Interviewer: The starting design is a 64-residue minibinder: MEEVKKLAKKLGVDFSIFGKSKSYIEDWLKNLSELLSIKEIKQILELLADNPGAYPVPFGSNFQ

Its target is a DUF370 domain-containing protein from Clostridia: MESLYLHLEQDSVILKKNIIGIFDMNKTTVSKKTREYLNQAEREGRVRYVSYDLPKSFILCREGESIVVYISRLSSETVRGRIDSFL

Here is the predicted structure of the unmutated complex.
Amino acid sequence: MESLYLHLEQDSVILKKNIIGIFDMNKTTVSKKTREYLNQAEREGRVRYVSYDLPKSFILCREGESIVVYISRLSSETVRGRIDSFL
Amino acid sequence: MEEVKKLAKKLGVDFSIFGKSKSYIEDWLKNLSELLSIKEIKQILELLADNPGAYPVPFGSNFQ
């Protein structure tokens, strides 16, 4: 049953089926539109900080009727590798 | 789903860069159109247009 969950840092896990996509959060590539989206999500209480270290990726998940944004210090490549792991 | 494809094209999203098959992307778009509002879909597509390293994941359906 391990393959049903994406394991982020510490005790943070996400159901893989809820994941919409993984996005890079490199400072040099974070556009104005991306910043506006993340700011709005934070104002709406939809942001979950997995870690407060320098963020390298964010993961969009549909949880209930809203989209939750997980902010992670793991690179998008690392997160992708963990999603592609199957039983 | 045709609405979502037109919106993606308008926003300049190039799905060929994500390293996924056409059917994978179409399933992903179908899931978006069935499960999310058009406002939410537009926001996600704008994120994809700005993030060439993004990795779409087919949510809500069996992985293929």
């Amino acid at each position: 049953m391990e393959s049903l969950y994406l394991h982020l840092e510490q005790d943070s896990v996400i159901l893989k089926k809820n994941i919409i996509g993984i996005f890079d959060m490199n400072k040099t590539t974070v556009s104005k539109k991306t910043r506006e989206y993340l700011n709005q999500a934070e104002r709406e209480g939809r942001v979950r900080y997995v870690s407060y270290d320098l963020p390298k990726s964010f993961i969009l998940c549909r949880e209930g009727e809203s989209i939750v944004v997980y902010i992670s210090r793991l690179s998008s490549e690392t997160v992708r590798g963990r999603i592609d792991s199957f039983l | 789903m045709e609405e979502v494809k037109k919106l993606a094209k308008k926003l300049g999203v190039d799905f060929s860069i994500f390293g996924k098959s056409k059917s994978y992307i179409e399933d992903w778009l179908k899931n978006l159109s069935e499960l999310l509002s058009i406002k939410e879909i537009k926001q996600i597509l704008e994120l994809l247009a700005d993030n060439p390293g993004a990795y779409p994941v087919p949510f809500g359906s069996n992985f293929q």

How does the binder sit?

Designer: Every structure and binding effect here is predicted, and none is measured. The binder's third helix lays I44, L47 and L48 across a hydrophobic patch that includes target I20, F23 and Y37. In the following loop, Y55, V57 and G60 hydrogen-bond, backbone to backbone, with target I22, I20 and K17.

Interviewer: The first step is W28F/V57I. W28 rests on target I20 and hydrogen-bonds to its backbone, while V57 touches target I19 and I83. Any binding penalty?

Designer: None predicted, and no bonus either, so the start remains the running best. F28 keeps the contact without the hydrogen bond, suggesting that bond is dispensable. I57 trades target I83 for I22.

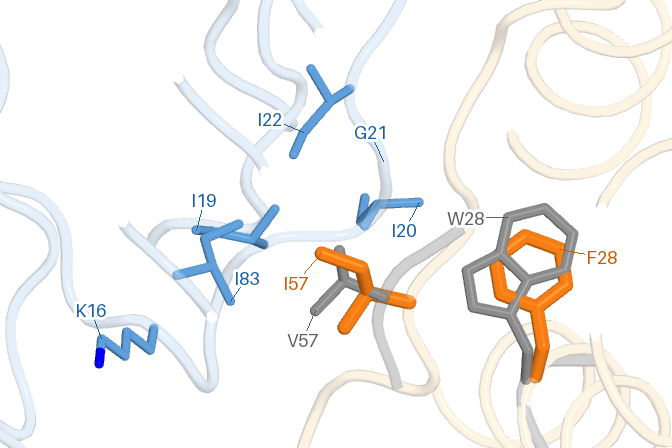
W28F and V57I, with old side chains gray, new ones orange, and target residues including I19, I20 and I22 blue. Dashes in these pictures mark polar contacts in a single prediction; the discussion ignores those that don't recur across predictions.

Interviewer: I44 touches target I20, Y55 meets target I22, R80 and D84, and G60 bonds to target K17. Would I44R/Y55I/G60Q make binding worse or better?

Designer: Far worse, in the prediction. No reliable pose emerges. Burying arginine's charge against a hydrophobic strand is a plausible cause, though the changes aren't separated.

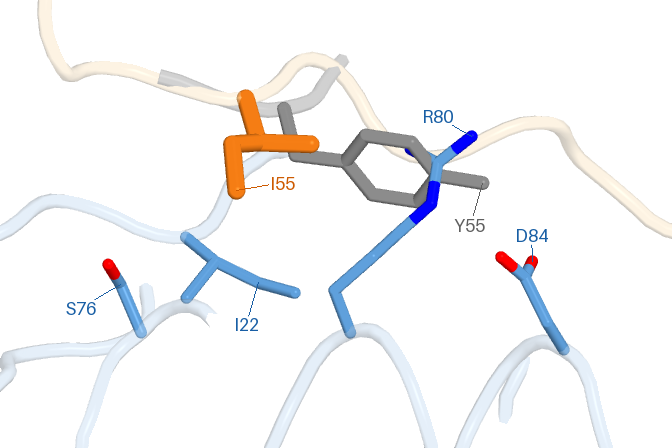
Y55I beside target I22, R80 and D84.

Interviewer: E40 lies against target I67, and F59 against target I19 and I20. Would E40V/F59L bind less well than the running best?

Designer: No, it should bind about as well, and isn't kept. V40 still meets target I67, and L59 touches target N18 and I20, so the aromatic ring seems optional.

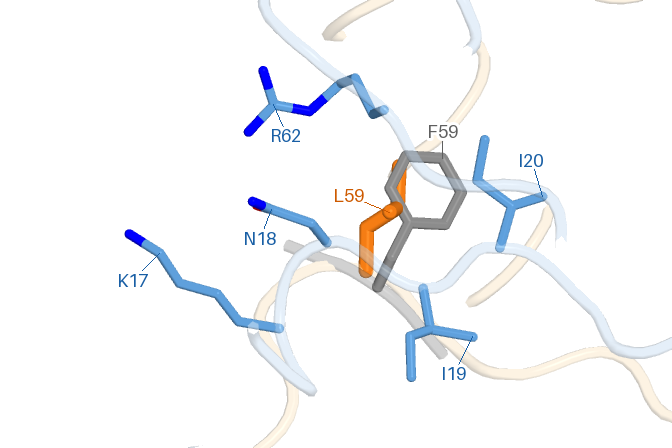
F59L with target N18, I19 and I20.

Interviewer: What would you expect from I44K/N51F/A54L? I44 covers target I20, N51 and A54 touch target F23, and N51 also bonds to target D24's backbone.

Designer: Probably much weaker binding, with no dependable placement. A positive charge again lands at position 44, though the bulkier residues could also crowd target F23.

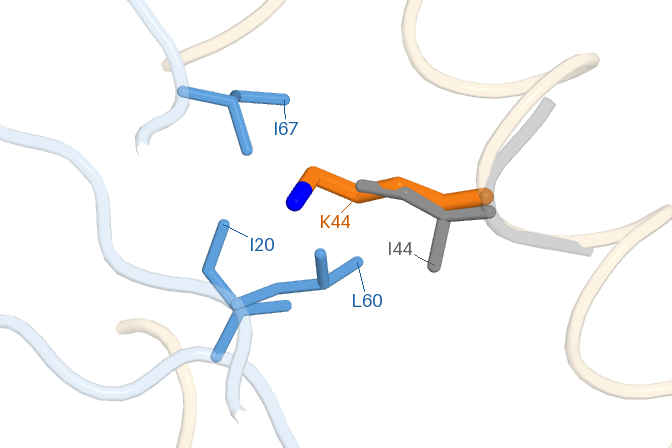
I44K, laid onto the earlier design's pose, near target I20, L60 and I67.

Interviewer: Back to W28, on target I20, and V57, on target I19 and I83. Any penalty from W28L/V57M?

Designer: None expected, nor any gain. L28 has no lasting target contact, while M57 adds packing against target I20, which may compensate.

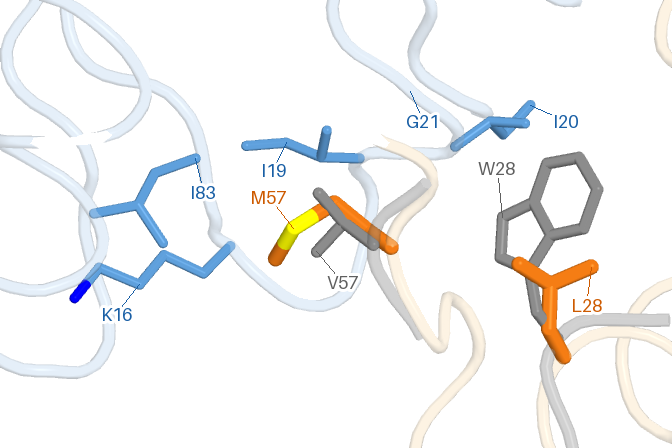
W28L and V57M around target I19, I20 and I83.

Interviewer: G53 grazes target I22, D24 and S76, and G60 bonds to target K17. Is G53R/G60D worse or better?

Designer: Neither, as modelled. R53 only brushes target D24, and D60 loses the backbone bond. A salt bridge appears between binder E46 and target K33, perhaps offsetting that.

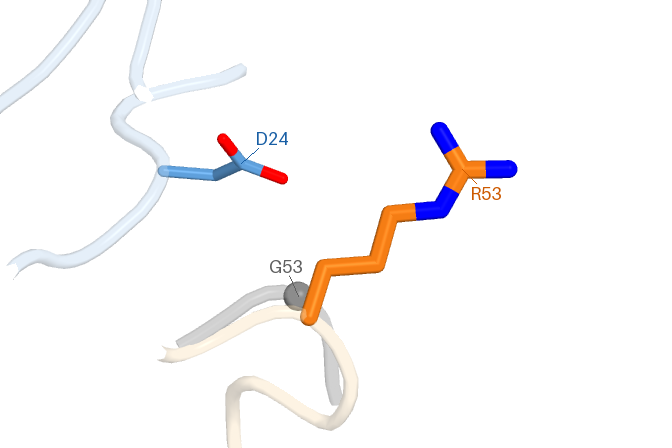
G53R near target D24.

Interviewer: L47 nestles among target F23, T34, Y37 and F58, while G53 skims the surface. Would L47N/G53S bind less well?

Designer: No, about as well by prediction, so the start still stands. N47 keeps target F23 and Y37 and hydrogen-bonds to target T34, which may repay the lost packing. S53 stays peripheral.

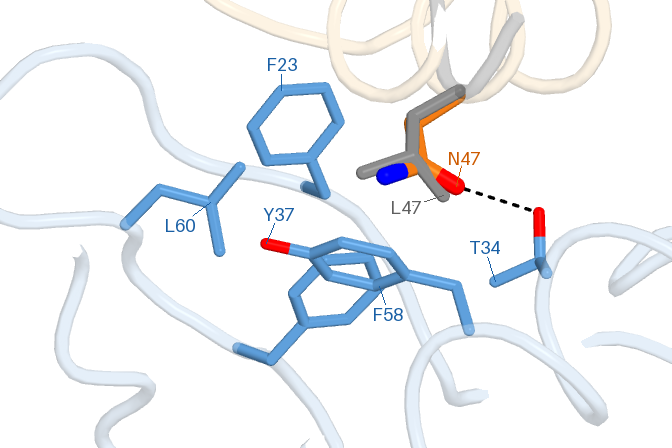
L47N among target F23, T34 and Y37.

Interviewer: What might W28F/Y55M do? W28 sits on target I20, while Y55 lies against target I22 and R80 and hydrogen-bonds to target D84.

Designer: Probably strengthen binding, and this becomes the running best. F28 stays on target I20. M55 keeps its backbone bond, loses target D84 and reaches target I83. Flexible methionine may fit that nonpolar surface better, but neither change is tested alone.

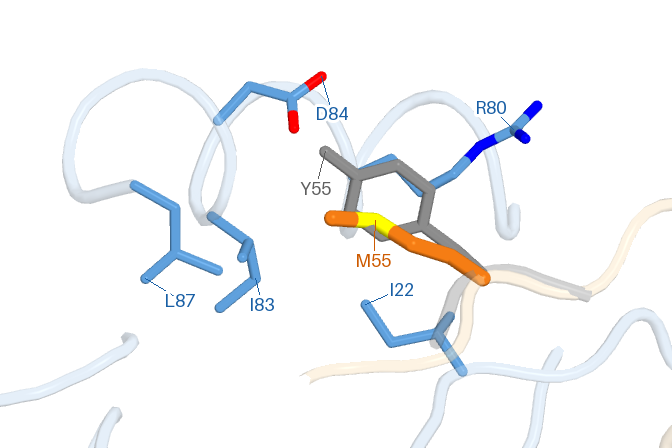
Y55M with target I22, R80, I83 and D84.

Interviewer: F28 now covers target I20, and L47 occupies the patch around target F23. Any penalty from F28R/L47M?

Designer: Yes, a large predicted one, leaving no convincing pose. Since position 47 tolerates even asparagine, I suspect arginine's charge beside target I20.

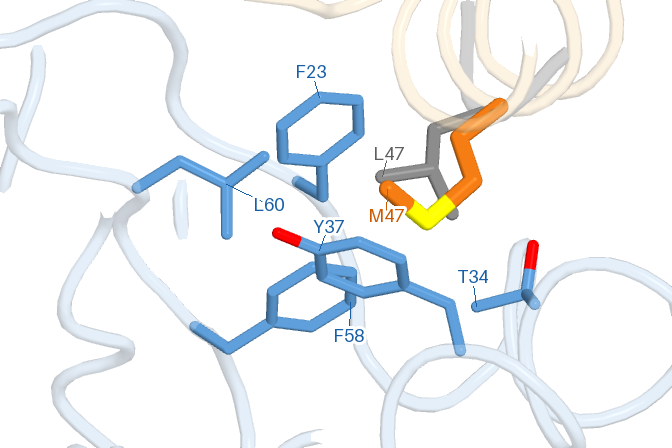
L47M among target F23, Y37 and F58.

Interviewer: K20 forms a salt bridge with target D84, E40 touches target I67, and V57 touches target I19 and I20. Is K20E/E40Q/V57I worse or better?

Designer: Neither, computationally, so it isn't kept. E20 pairs with target R80 instead, Q40 bonds to target E65's backbone, and I57 packs more widely. Losses elsewhere, including binder L47's contact with target F58, may cancel those gains.

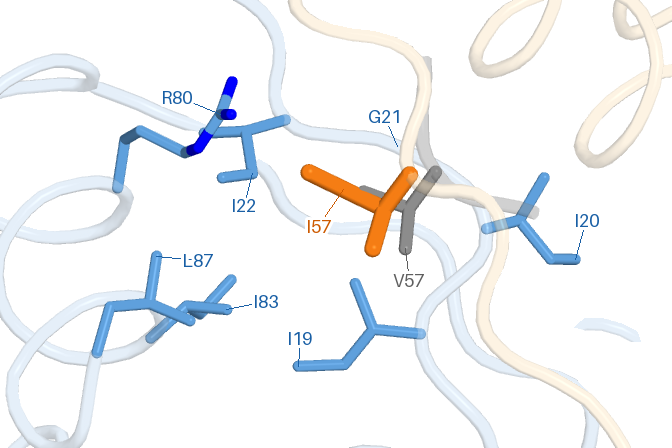
V57I with target I19, I20, I22, R80 and I83.

Interviewer: L47 and N51 both touch target F23, and G60 bonds to target K17. Would L47D/N51F/G60Q bind less well?

Designer: Yes, far less well in the prediction, with no trustworthy placement. Burying aspartate is probably costly, but N51F and G60Q each appear in another badly scoring variant, so neither is cleared.

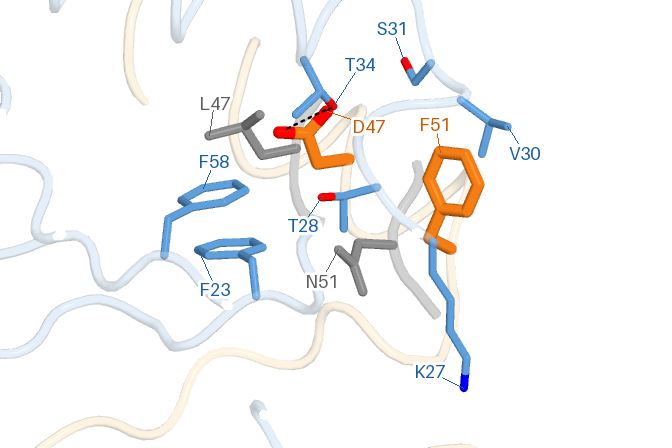
L47D and N51F near target F23, S31 and T34.

Interviewer: V57 meets target I19 and I20, and F63 has no stable partner. What do you expect V57I/F63I to do to binding?

Designer: Probably nothing. I57 shifts its packing from target I20 to I22, apparently an even trade, and I63 stays unengaged.

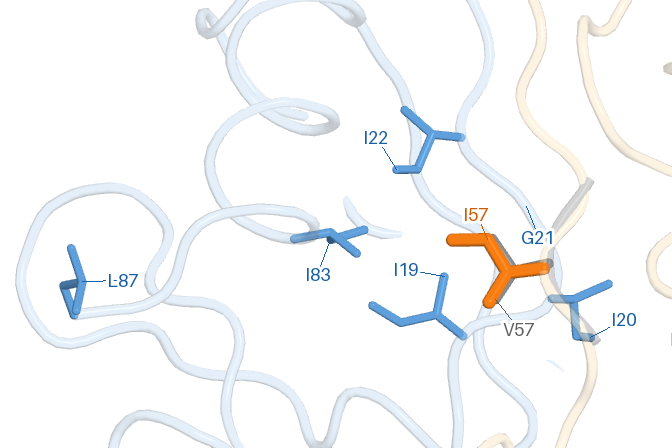
V57I beside target I19, I20 and I22.

Interviewer: Any penalty from I38K/G53N/V57I? I38 holds nothing on the target, G53 grazes it, and V57 meets target I19 and I20.

Designer: None computed, and no bonus. I57 again reaches target I22. K38 makes no lasting contact and N53 just brushes target D24, which may explain why both are tolerated.

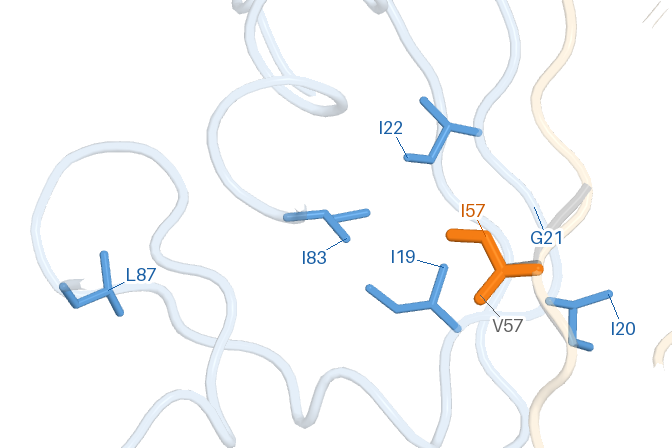
V57I near target I19, I22 and I83.

Interviewer: Binder N31 has no regular target contact, and E40 leans on target I67. Would N31S/E40Q be worse or better?

Designer: Better, as predicted, and both are carried forward. Q40 keeps its contact and bonds to target E65's backbone, plausibly because an amide can donate a hydrogen bond where glutamate cannot. Binder S31 stays unengaged. Still, the earlier combination containing E40Q shows no gain, so the credit is uncertain.

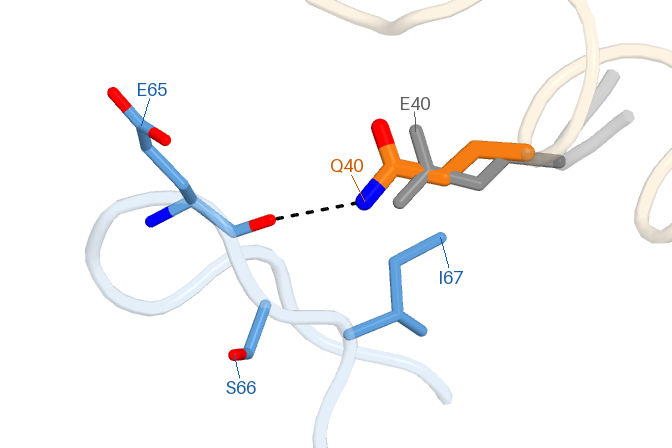
E40Q beside target E65, S66 and I67.

Interviewer: L35 touches target R62 and bonds to it through its own backbone. Q43 meets target Y37, and M55 meets target I22 and R80. Would L35W/Q43M/M55N bind less well?

Designer: Yes, predicted binding is weaker. Those side-chain contacts persist, but the bond to target R62 disappears, as does binder L36's contact with target I67. Bulky tryptophan may disturb that corner, or polar asparagine may suit target I22 poorly.

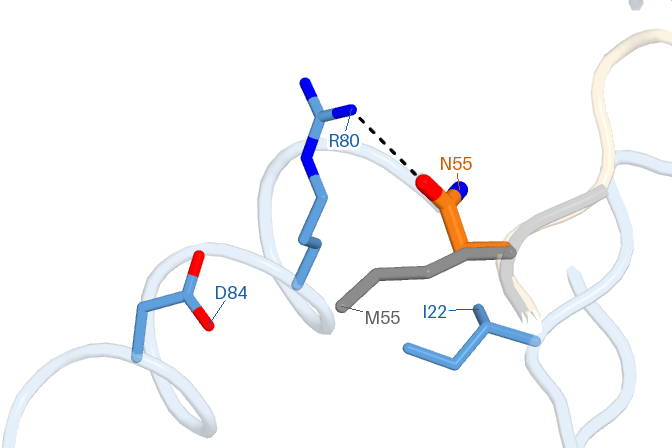
M55N with target I22, R80 and D84.

Interviewer: M55 lies on target I22 and R80, P56 skims target I20 and G21, and V57 touches target I19. What should M55Y/P56I/V57I do to binding?

Designer: Probably nothing, so the running best stays. Y55 keeps the same partners, I56 remains marginal and I57 adds target I83. Methionine therefore seems not to be essential in this combination.

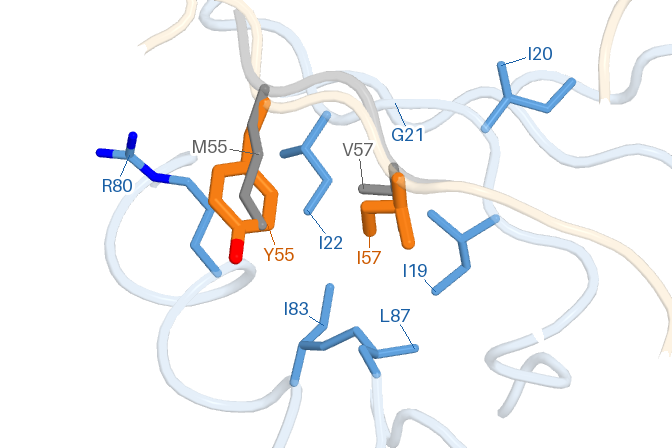
M55Y and V57I along target I19, I22, R80 and I83.

Interviewer: K20 and D27 currently lack steady target contacts, and V57 rests on target I19. Any penalty from K20E/D27A/V57I?

Designer: None; it's a predicted bonus and the new running best. E20 forms a salt bridge with target R80, which also gains a hydrogen bond with binder Y24. I57 moves onto target I22, and A27 stays unengaged. K20E and V57I appear together earlier without benefit, so D27A or the changed background may matter, but the contacts don't settle it.

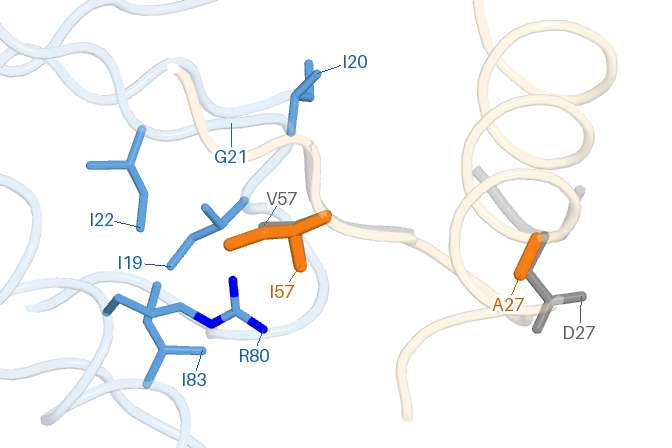
V57I and D27A with target I19, I20, I22 and R80.

Interviewer: Which design comes out best overall?

Designer: The one carrying K20E/D27A/W28F/N31S/E40Q/Y55M/V57I, with a confidently modelled interface and far better predicted binding than the start: MEEVKKLAKKLGVDFSIFGESKSYIEAFLKSLSELLSIKQIKQILELLADNPGAMPIPFGSNFQ

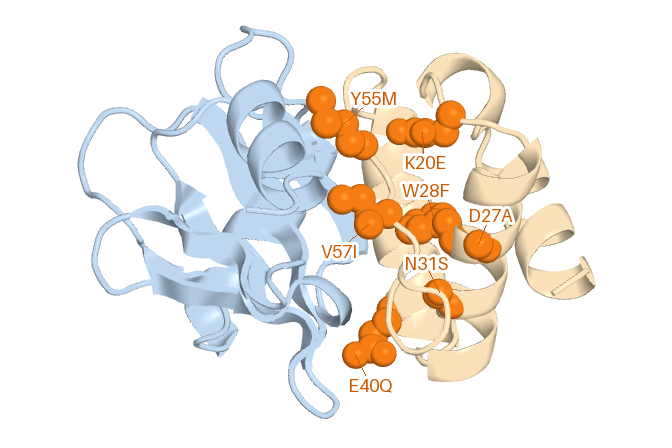
The final complex, with the target pale blue, the binder pale orange and side chains that differ from the start as orange spheres.

Interviewer: So what does this target want from a binder?

Designer: The predictions favor hydrophobic cover for target I20, from binder F28, I44 and F59, and for target F23, from L47, L48 and A54. They also favor backbone pairing through positions 55 and 57, with largely nonpolar side chains over target I22.

Around that core, the best design adds polar partners: E20 and Y24 for target R80, Q40 for target E65's backbone, and L35's backbone for target R62. Positions 38, 53 and 63 look tolerant.

Above all, the predictions argue against charge in the core. Every variant that loses its pose puts a charged residue at 28, 44 or 47, although always alongside other changes.